Sequence changes in a nanobody designed against 3-aminobutyryl-CoA ammonia lyase

The target is 3-aminobutyryl-CoA ammonia lyase from Acetoanaerobium sticklandii, and the binder is a nanobody (VHH) of 123 residues.

Target sequence: MKSVLKIRMSAHDAHYGGGLVDGARMLQLFGDVATELLIMNDGDEGLFKAYDMVEFMAPVFAGDYIEVEGSITEQGNTSRKMIFEARKVIVPRTDINDSACDVLETPIVVCRASGTCVVPKDKQRK

Starting nanobody: EVQLLESGGGEVQPGGSLRLSCAASGFTFSSSHMSWYRQAPGKQREWVSVISSEDDSLYAESVKGRFTISRDNAKNTLYLQMSSLRAEDTAVYYCVRIVGGGYDDPPGGLDYWGQGTLVTVKP

Predicted starting complex, target first:
Amino acid sequence: MKSVLKIRMSAHDAHYGGGLVDGARMLQLFGDVATELLIMNDGDEGLFKAYDMVEFMAPVFAGDYIEVEGSITEQGNTSRKMIFEARKVIVPRTDINDSACDVLETPIVVCRASGTCVVPKDKQRK
Amino acid sequence: EVQLLESGGGEVQPGGSLRLSCAASGFTFSSSHMSWYRQAPGKQREWVSVISSEDDSLYAESVKGRFTISRDNAKNTLYLQMSSLRAEDTAVYYCVRIVGGGYDDPPGGLDYWGQGTLVTVKP
């Protein structure tokens, strides 16, 4: 079971000058993917309990298209362990002009994470 | 032709400091995003830090508080000030002009890489 989200980084997402996007934005997107996985698996939005690993592997800029993927790796009574990966799939080419972009043949991994979500027994509907 | 020439590497004792420099030419440095990556023996290349064209910076967690990226647009030069060095910081350090921003960009990819400068932190 997996969830995939694709989103373009807007100027609003870039809180730093030069279009630089903070790593926390990737964690927000992982949260959205985790919620979808819990809905599909349990019929409930659940709660994100904790990350056990977060690794930022490349910078992210406004105009990047980010593909975020998550999956459940272990299922306990109330716990759902998950892994996540965020990748650039389209990048701006401002070295060419102000509107040029490339579709990357090989997506660039920008962030990986793993963590645990929970759905209490009384909220599990599946 | 884009050129990136790193210097300032060398051997240092644990807890020591080094300053890396990267002389850039062949592109408009002041409007470019610049980065440092490193590669330890037997490991994948690892992102270290980035500085945007507007001088905002981010750091990998492993170097936060110990390394400082900076740029001098008048001299077309990128810097990495390294302090509190540890054995795990031993690596070849690369100056990178970011276009795509990936550590696994293939040869002929979007980013431009220097030749690297070796930093060795003695055990």
């Amino acid at each position: 079971m997996k969830s995939v989200l694709k989103i373009r980084m807007s100027a609003h997402d870039a809180h730093y000058g030069g279009g630089l996007v903070d790593g926390a934005r990737m964690l927000q997107l992982f949260g959205d993917v985790a919620t979808e996985l819990l809905i599909m698996n349990d019929g409930d939005e659940g709660l994100f309990k904790a990350y056990d690993m977060v690794e930022f592997m490349a910078p992210v800029f406004a105009g990047d298209y980010i593909e975020v993927e998550g999956s459940i790796t272990e299922q306990g009574n109330t716990s759902r362990k998950m892994i996540f990966e965020a990748r650039k799939v389209i990048v701006p080419r401002t070295d060419i002009n102000d509107s040029a972009c490339d579709v990357l043949e090989t997506p660039i991994v920008v962030c990986r994470a793993s963590g645990t979500c929970v759905v209490p027994k009384d909220k599990q509907r599946k | 032709e884009v050129q990136l020439l790193e210097s300032g590497g060398g051997e240092v004792q644990p807890g020591g400091s080094l300053r890396l420099s990267c002389a850039a030419s062949g592109f408009t440095f002041s409007s470019s995003h610049m980065s440092w990556y490193r590669q330890a023996p037997g490991k994948q290349r690892e992102w270290v830090s980035v500085i945007s064209s507007e001088d905002d910076s981010l750091y990998a967690e492993s170097v936060k508080g110990r390394f400082t990226i900076s740029r001098d647009n008048a001299k077309n030069t990128l810097y990495l000030q390294m302090s509190s060095l540890r054995a795990e910081d031993t690596a070849v350090y690369y100056c990178v002009r970011i276009v795509g921003g990936g550590y696994d960009d293939p040869p002929g990819g979007l980013d431009y890489w220097g030749q690297g400068t070796l930093v060795t932190v003695k055990p």

The site on the target includes a loop bearing Tyr16, Gly17, Gly18 and Leu20, a largely nonpolar stretch from Phe56 to Phe61, and a region containing Lys88, Arg93, Leu104 and Ile108. Residues are numbered sequentially along each chain, not by an antibody scheme. Each mutant is made from, and compared with, the best design so far, called the parent. All structures and effects on binding are computed rather than measured.

1. Leu58, in the binder's CDR2, rests against target Tyr16 and Leu20. L58K, applied to this binder, is predicted to loosen binding. The mutant cannot be placed reliably on the target, so its contacts are unknown. A charged amine probably suits this nonpolar patch less well than leucine does.

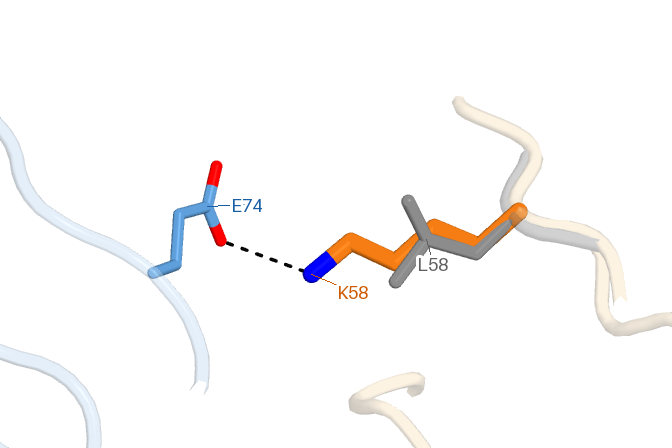
L58K is shown near target Glu74, with the old binder laid onto the new pose, the old side chain gray, the new one orange and the target residue blue. These views use one predicted model apiece and draw its polar contacts as dashes; the description keeps to bonds found in a majority of the models.

2. H33L replaces a CDR1 histidine that touches target Gly18 and Phe61 and hydrogen-bonds to the Gly18 backbone. The predicted verdict is reduced binding. No dependable pose emerges, but leucine lacks both the flat ring and the polar nitrogens of histidine, and either loss could matter.

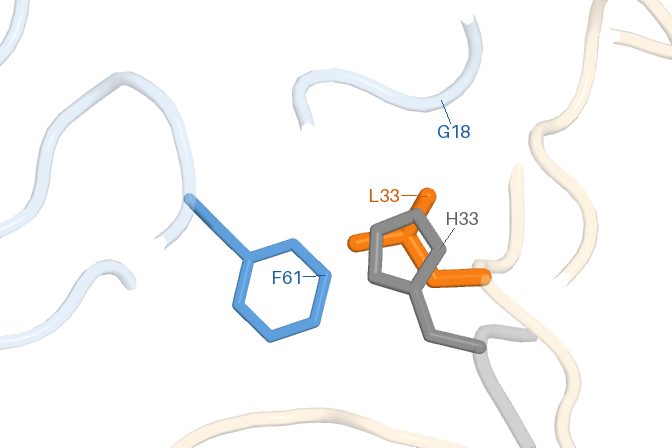
H33L is shown with target Gly18 and Phe61.

3. This mutant combines H33V, D56L and D104V. In the parent, His33 meets target Gly18 and Phe61, Asp56 touches target Tyr16 and hydrogen-bonds to the Gly17 backbone, and Asp104 of CDR3 grazes target Ile108. Relative to the parent, the changes make a poorer predicted binder. Three polar side chains have become nonpolar, but the pose is uncertain and no single change can be blamed.

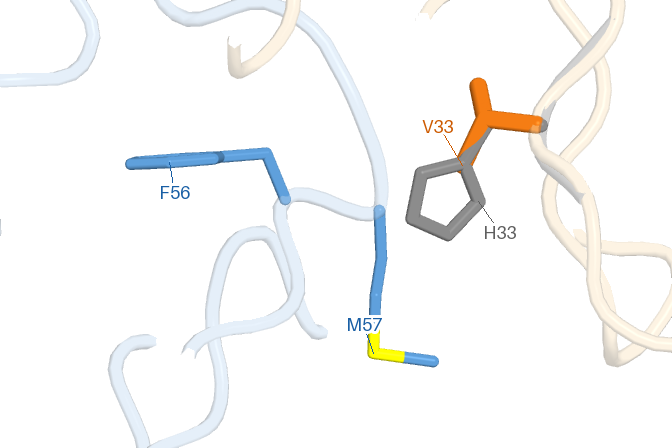
H33V is shown with target Phe56 and Met57, the old binder overlaid on the new pose.

4. S52T, D56A and L58E all fall in CDR2, where Ser52 and Asp56 hydrogen-bond to the backbone of target Gly17 and Leu58 covers target Tyr16 and Leu20. As far as predicted binding goes, the combination is detrimental. The mutant has no well-defined position on the target. A charge at binder position 58 may again be costly, although its effect is not isolated here.

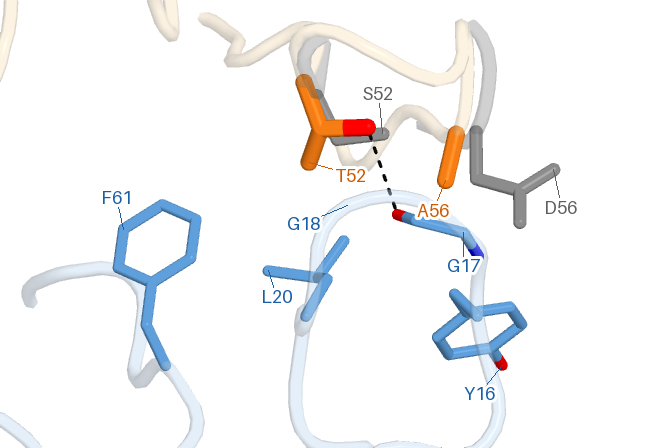
S52T and D56A are shown with target Tyr16, Gly17, Gly18, Leu20 and Phe61.

5. D56A now accompanies S53N and S57T. Binder Ser53 and Ser57 only brush target Gly18 and Leu20, respectively, while Asp56 engages target Tyr16 and Gly17. Together the changes yield a tighter predicted binder, which becomes the parent. Ala56 gives up the hydrogen bond and lies against target Tyr16 and Leu20, while Asn53 and Thr57 remain peripheral. A methyl group may suit that surface better than a carboxylate, but the credit belongs to the set.

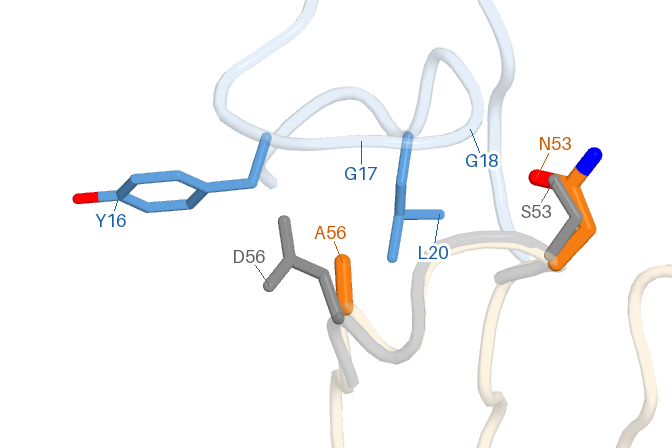
D56A and S53N are shown with target Tyr16, Gly17, Gly18 and Leu20.

6. T57L enlarges a CDR2 residue that scarcely reaches target Leu20. The computed verdict is reduced binding. Leu57 makes the same marginal contact. In CDR3, the Gly101 backbone gains a hydrogen bond to target Lys88, and Tyr103 and Asp104 meet target Val109 and Ile108, respectively. These added contacts do not explain the decline.

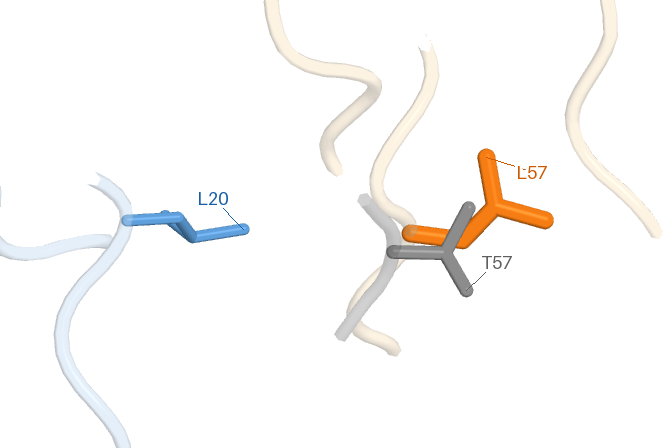
T57L is shown with target Leu20.

7. P106G replaces a CDR3 proline that has no lasting contact with the target. Relative to the parent, the change makes a better predicted binder and is carried forward. Gly106 also stays off the interface, while the binder's Gly101 backbone gains a hydrogen bond to target Lys88. Removing the rigid ring may let the loop settle more favorably.

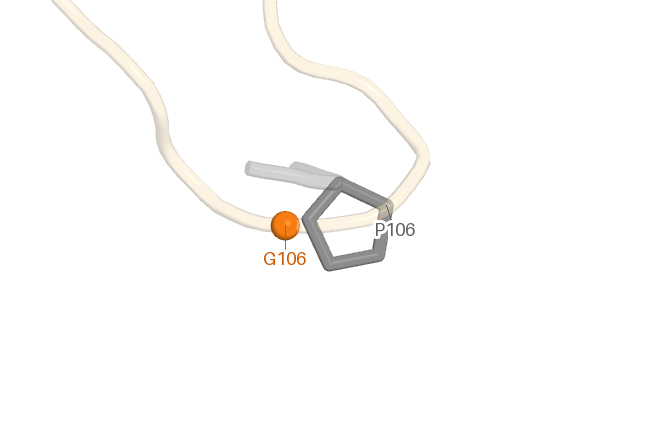
P106G is shown, with no target residue near enough to draw.

8. Y103G removes a CDR3 aromatic ring that skims target Ile108. As far as modelled binding goes, the change is beneficial, and the mutant becomes the parent. Gly103 makes no persistent contact, and the bond from binder Gly101 to target Lys88 disappears, so that bond seems dispensable. The contacts do not account for the gain, which may come from a less bulky, more pliable loop.

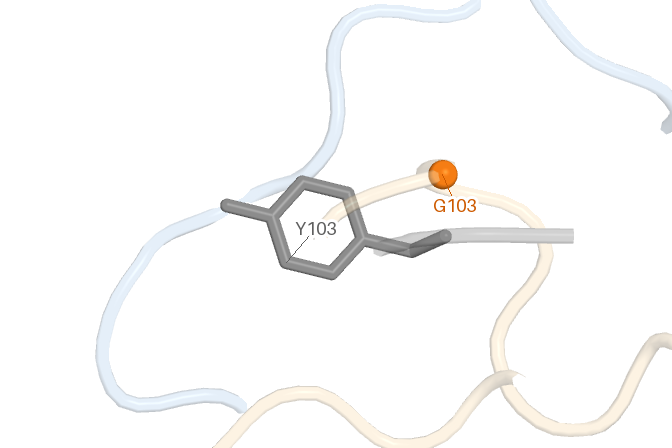
Y103G is shown with the old binder overlaid on the new pose and no target residue close enough to draw.

9. Glu54 of CDR2 lies along target Gly17 and Gly18 and hydrogen-bonds to the Gly18 backbone. E54H, applied to this parent, yields a looser predicted binder. His54 still touches Gly18 but forms no bond. Binder Ser52 loses its bond to target Gly17, His33 leaves target Gly18, and Ala56 shifts from target Gly17 to Leu20. The ring appears to unsettle the fit along this target loop.

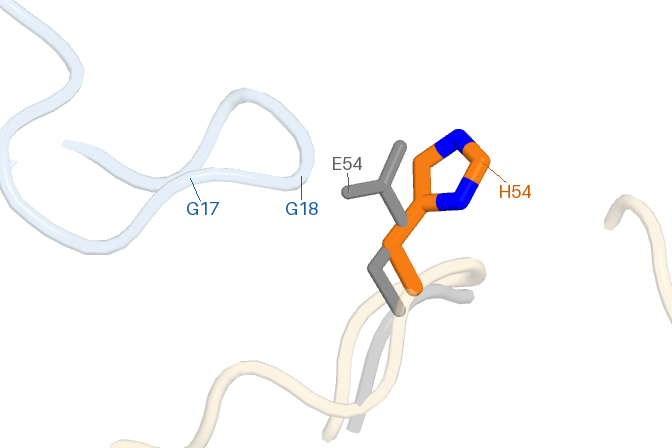
E54H is shown with target Gly17 and Gly18.

10. D104S replaces a CDR3 aspartate that, in this parent, has no stable contact with the target. The predicted verdict is improved binding, and the change is kept. Ser104 has no such contact either, so the interface offers no direct explanation. An effect on loop shape or charge is possible.

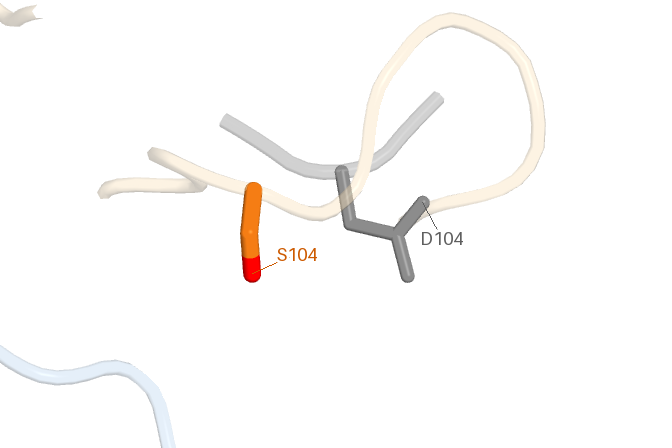
D104S is shown with the old binder laid onto the new pose and no target residue within drawing range.

11. A56K puts a long, charged side chain where the binder's alanine meets target Tyr16 and Gly17. Relative to the parent, it makes a poorer predicted binder. Lys56 keeps only Gly17, binder His33 loses target Gly18, and framework Trp47 loses target Phe56 and Met57. New contacts with target Leu20, Asp95 and Asp102 apparently fail to compensate. Lysine probably fits poorly beside target Tyr16 and shifts the binder.

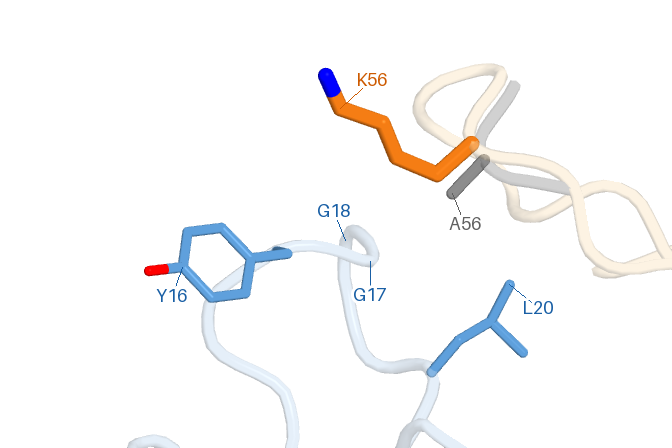
A56K is shown with target Tyr16, Gly17, Gly18 and Leu20.

12. H33F alters the CDR1 histidine, which now sits against target Gly18 and Phe61 without a hydrogen bond. As far as predicted binding goes, the change is strongly detrimental. No trustworthy pose results. Since leucine also fares poorly, the position seems to need the compact, polar ring of histidine, and nonpolar or aromatic bulk is no substitute.

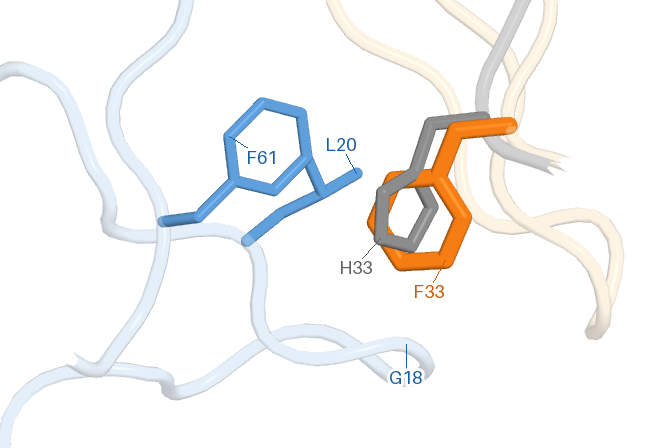
H33F is shown with target Gly18, Leu20 and Phe61.

13. E54K reverses the charge of the CDR2 glutamate that lines target Gly17 and Gly18. Applied to the parent, it yields a slightly looser predicted binder. Lys54 retains both contacts but loses the hydrogen bond to the Gly18 backbone. The milder penalty than with histidine suggests that a flexible chain matters more here than the sign of the charge.

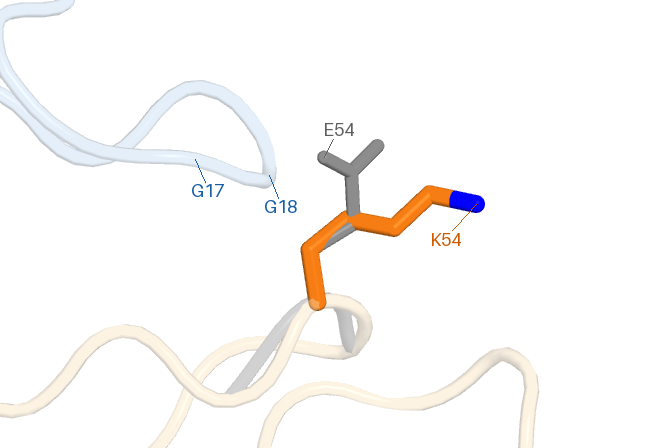
E54K is shown with target Gly17 and Gly18.

14. S52T, now made alone, adds a methyl group to the CDR2 serine that hydrogen-bonds to the backbone of target Gly17. The computed verdict is reduced binding. Thr52 keeps the bond and also touches target Gly18 and Leu20, and binder His33 regains its bond to Gly18. However, binder Ile98 parts from target Phe61. The extra bulk may buy local contacts at the expense of a more useful one.

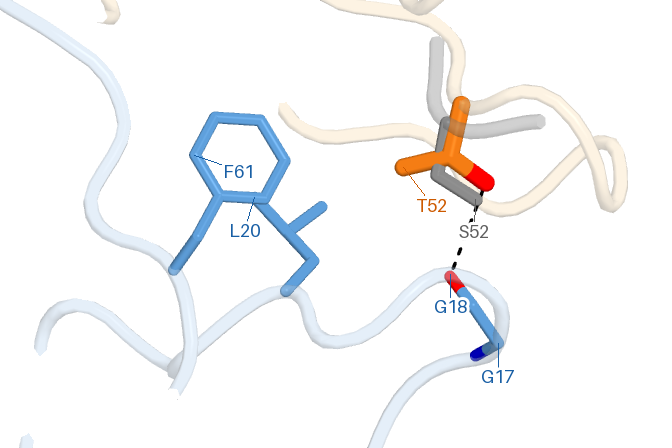
S52T is shown with target Gly17, Gly18, Leu20 and Phe61.

15. I98F replaces the CDR3 isoleucine that presses against target Phe61. Relative to the parent, it makes a far poorer predicted binder. The mutant's placement is too uncertain to assign contacts. The larger, rigid ring probably cannot fit the space that isoleucine fills.

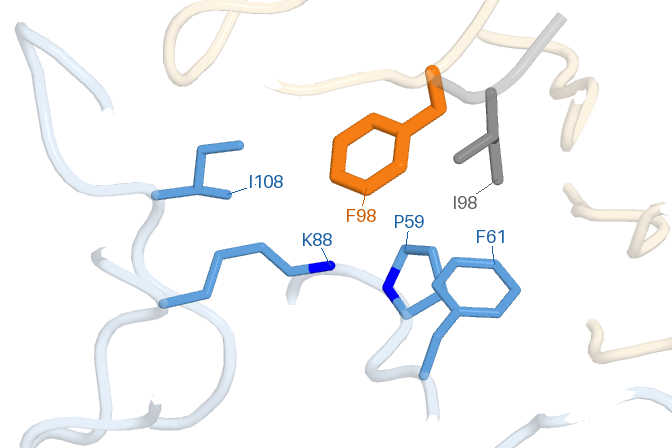
I98F is shown with target Pro59, Phe61, Lys88 and Ile108.

16. G101L adds a side chain where CDR3 lightly touches target Ala58, Lys88 and Ile108. As far as modelled binding goes, the change is severely detrimental. Leu101 reaches target Leu104 and Ile108, and other binder residues gain contacts with target Gly18, Asp95 and Ile108. Yet binder Ile98 loses target Phe61, Val99 loses target Arg93, and the Gly100 backbone loses its hydrogen bond to target Lys88. Accommodating leucine seems to displace this whole segment.

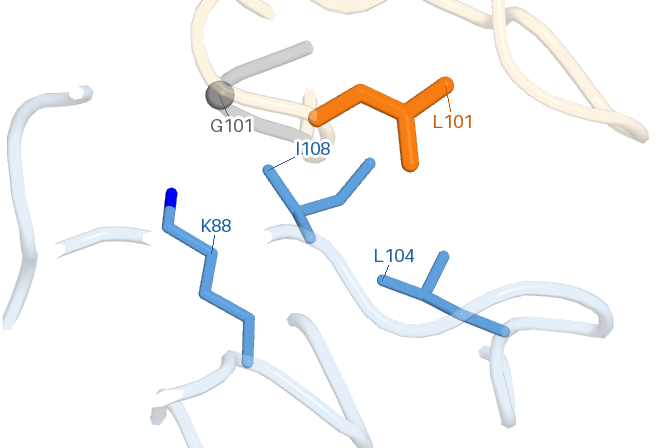
G101L is shown with target Lys88, Leu104 and Ile108.

The best design is mutant 10, which carries S53N, D56A, S57T, Y103G, D104S and P106G. It is predicted to bind far better than the starting nanobody, although confidence in its modelled interface is moderate.

Final nanobody: EVQLLESGGGEVQPGGSLRLSCAASGFTFSSSHMSWYRQAPGKQREWVSVISNEDATLYAESVKGRFTISRDNAKNTLYLQMSSLRAEDTAVYYCVRIVGGGGSDGPGGLDYWGQGTLVTVKP

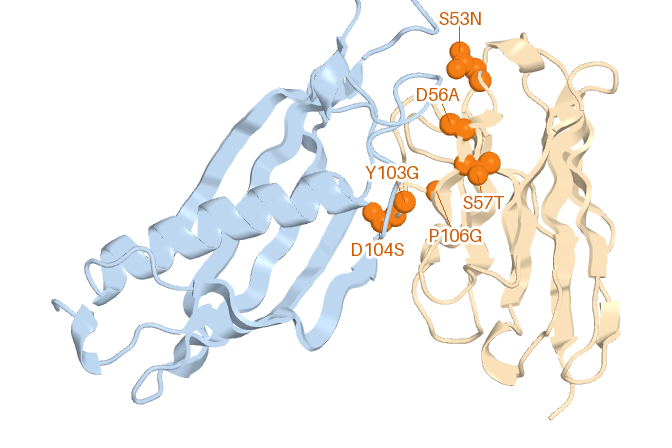
The final complex is shown with the target pale blue, the binder pale orange and the side chains that differ from the start as orange spheres.

Against this target, the predictions favor a close fit to the loop from Tyr16 to Leu20. On the binder, this means histidine at 33, a small hydrogen-bonding serine at 52, a flexible glutamate at 54, a small side chain such as alanine at 56 and a nonpolar leucine at 58. Binder Trp47 and Val50, which are never varied, cover the nonpolar surface around target Pro59. In CDR3, Ile98 meets target Phe61, Val99 meets target Arg93, the Gly100 backbone bonds to target Lys88, and Leu110 rests on target Leu104. The predictions also favor glycine at binder position 101 and small, uncharged residues at 103, 104 and 106. They disfavor lysine at binder positions 56 and 58, threonine at 52, histidine at 54, leucine at 57 and, most of all, added bulk at 33, 98 or 101.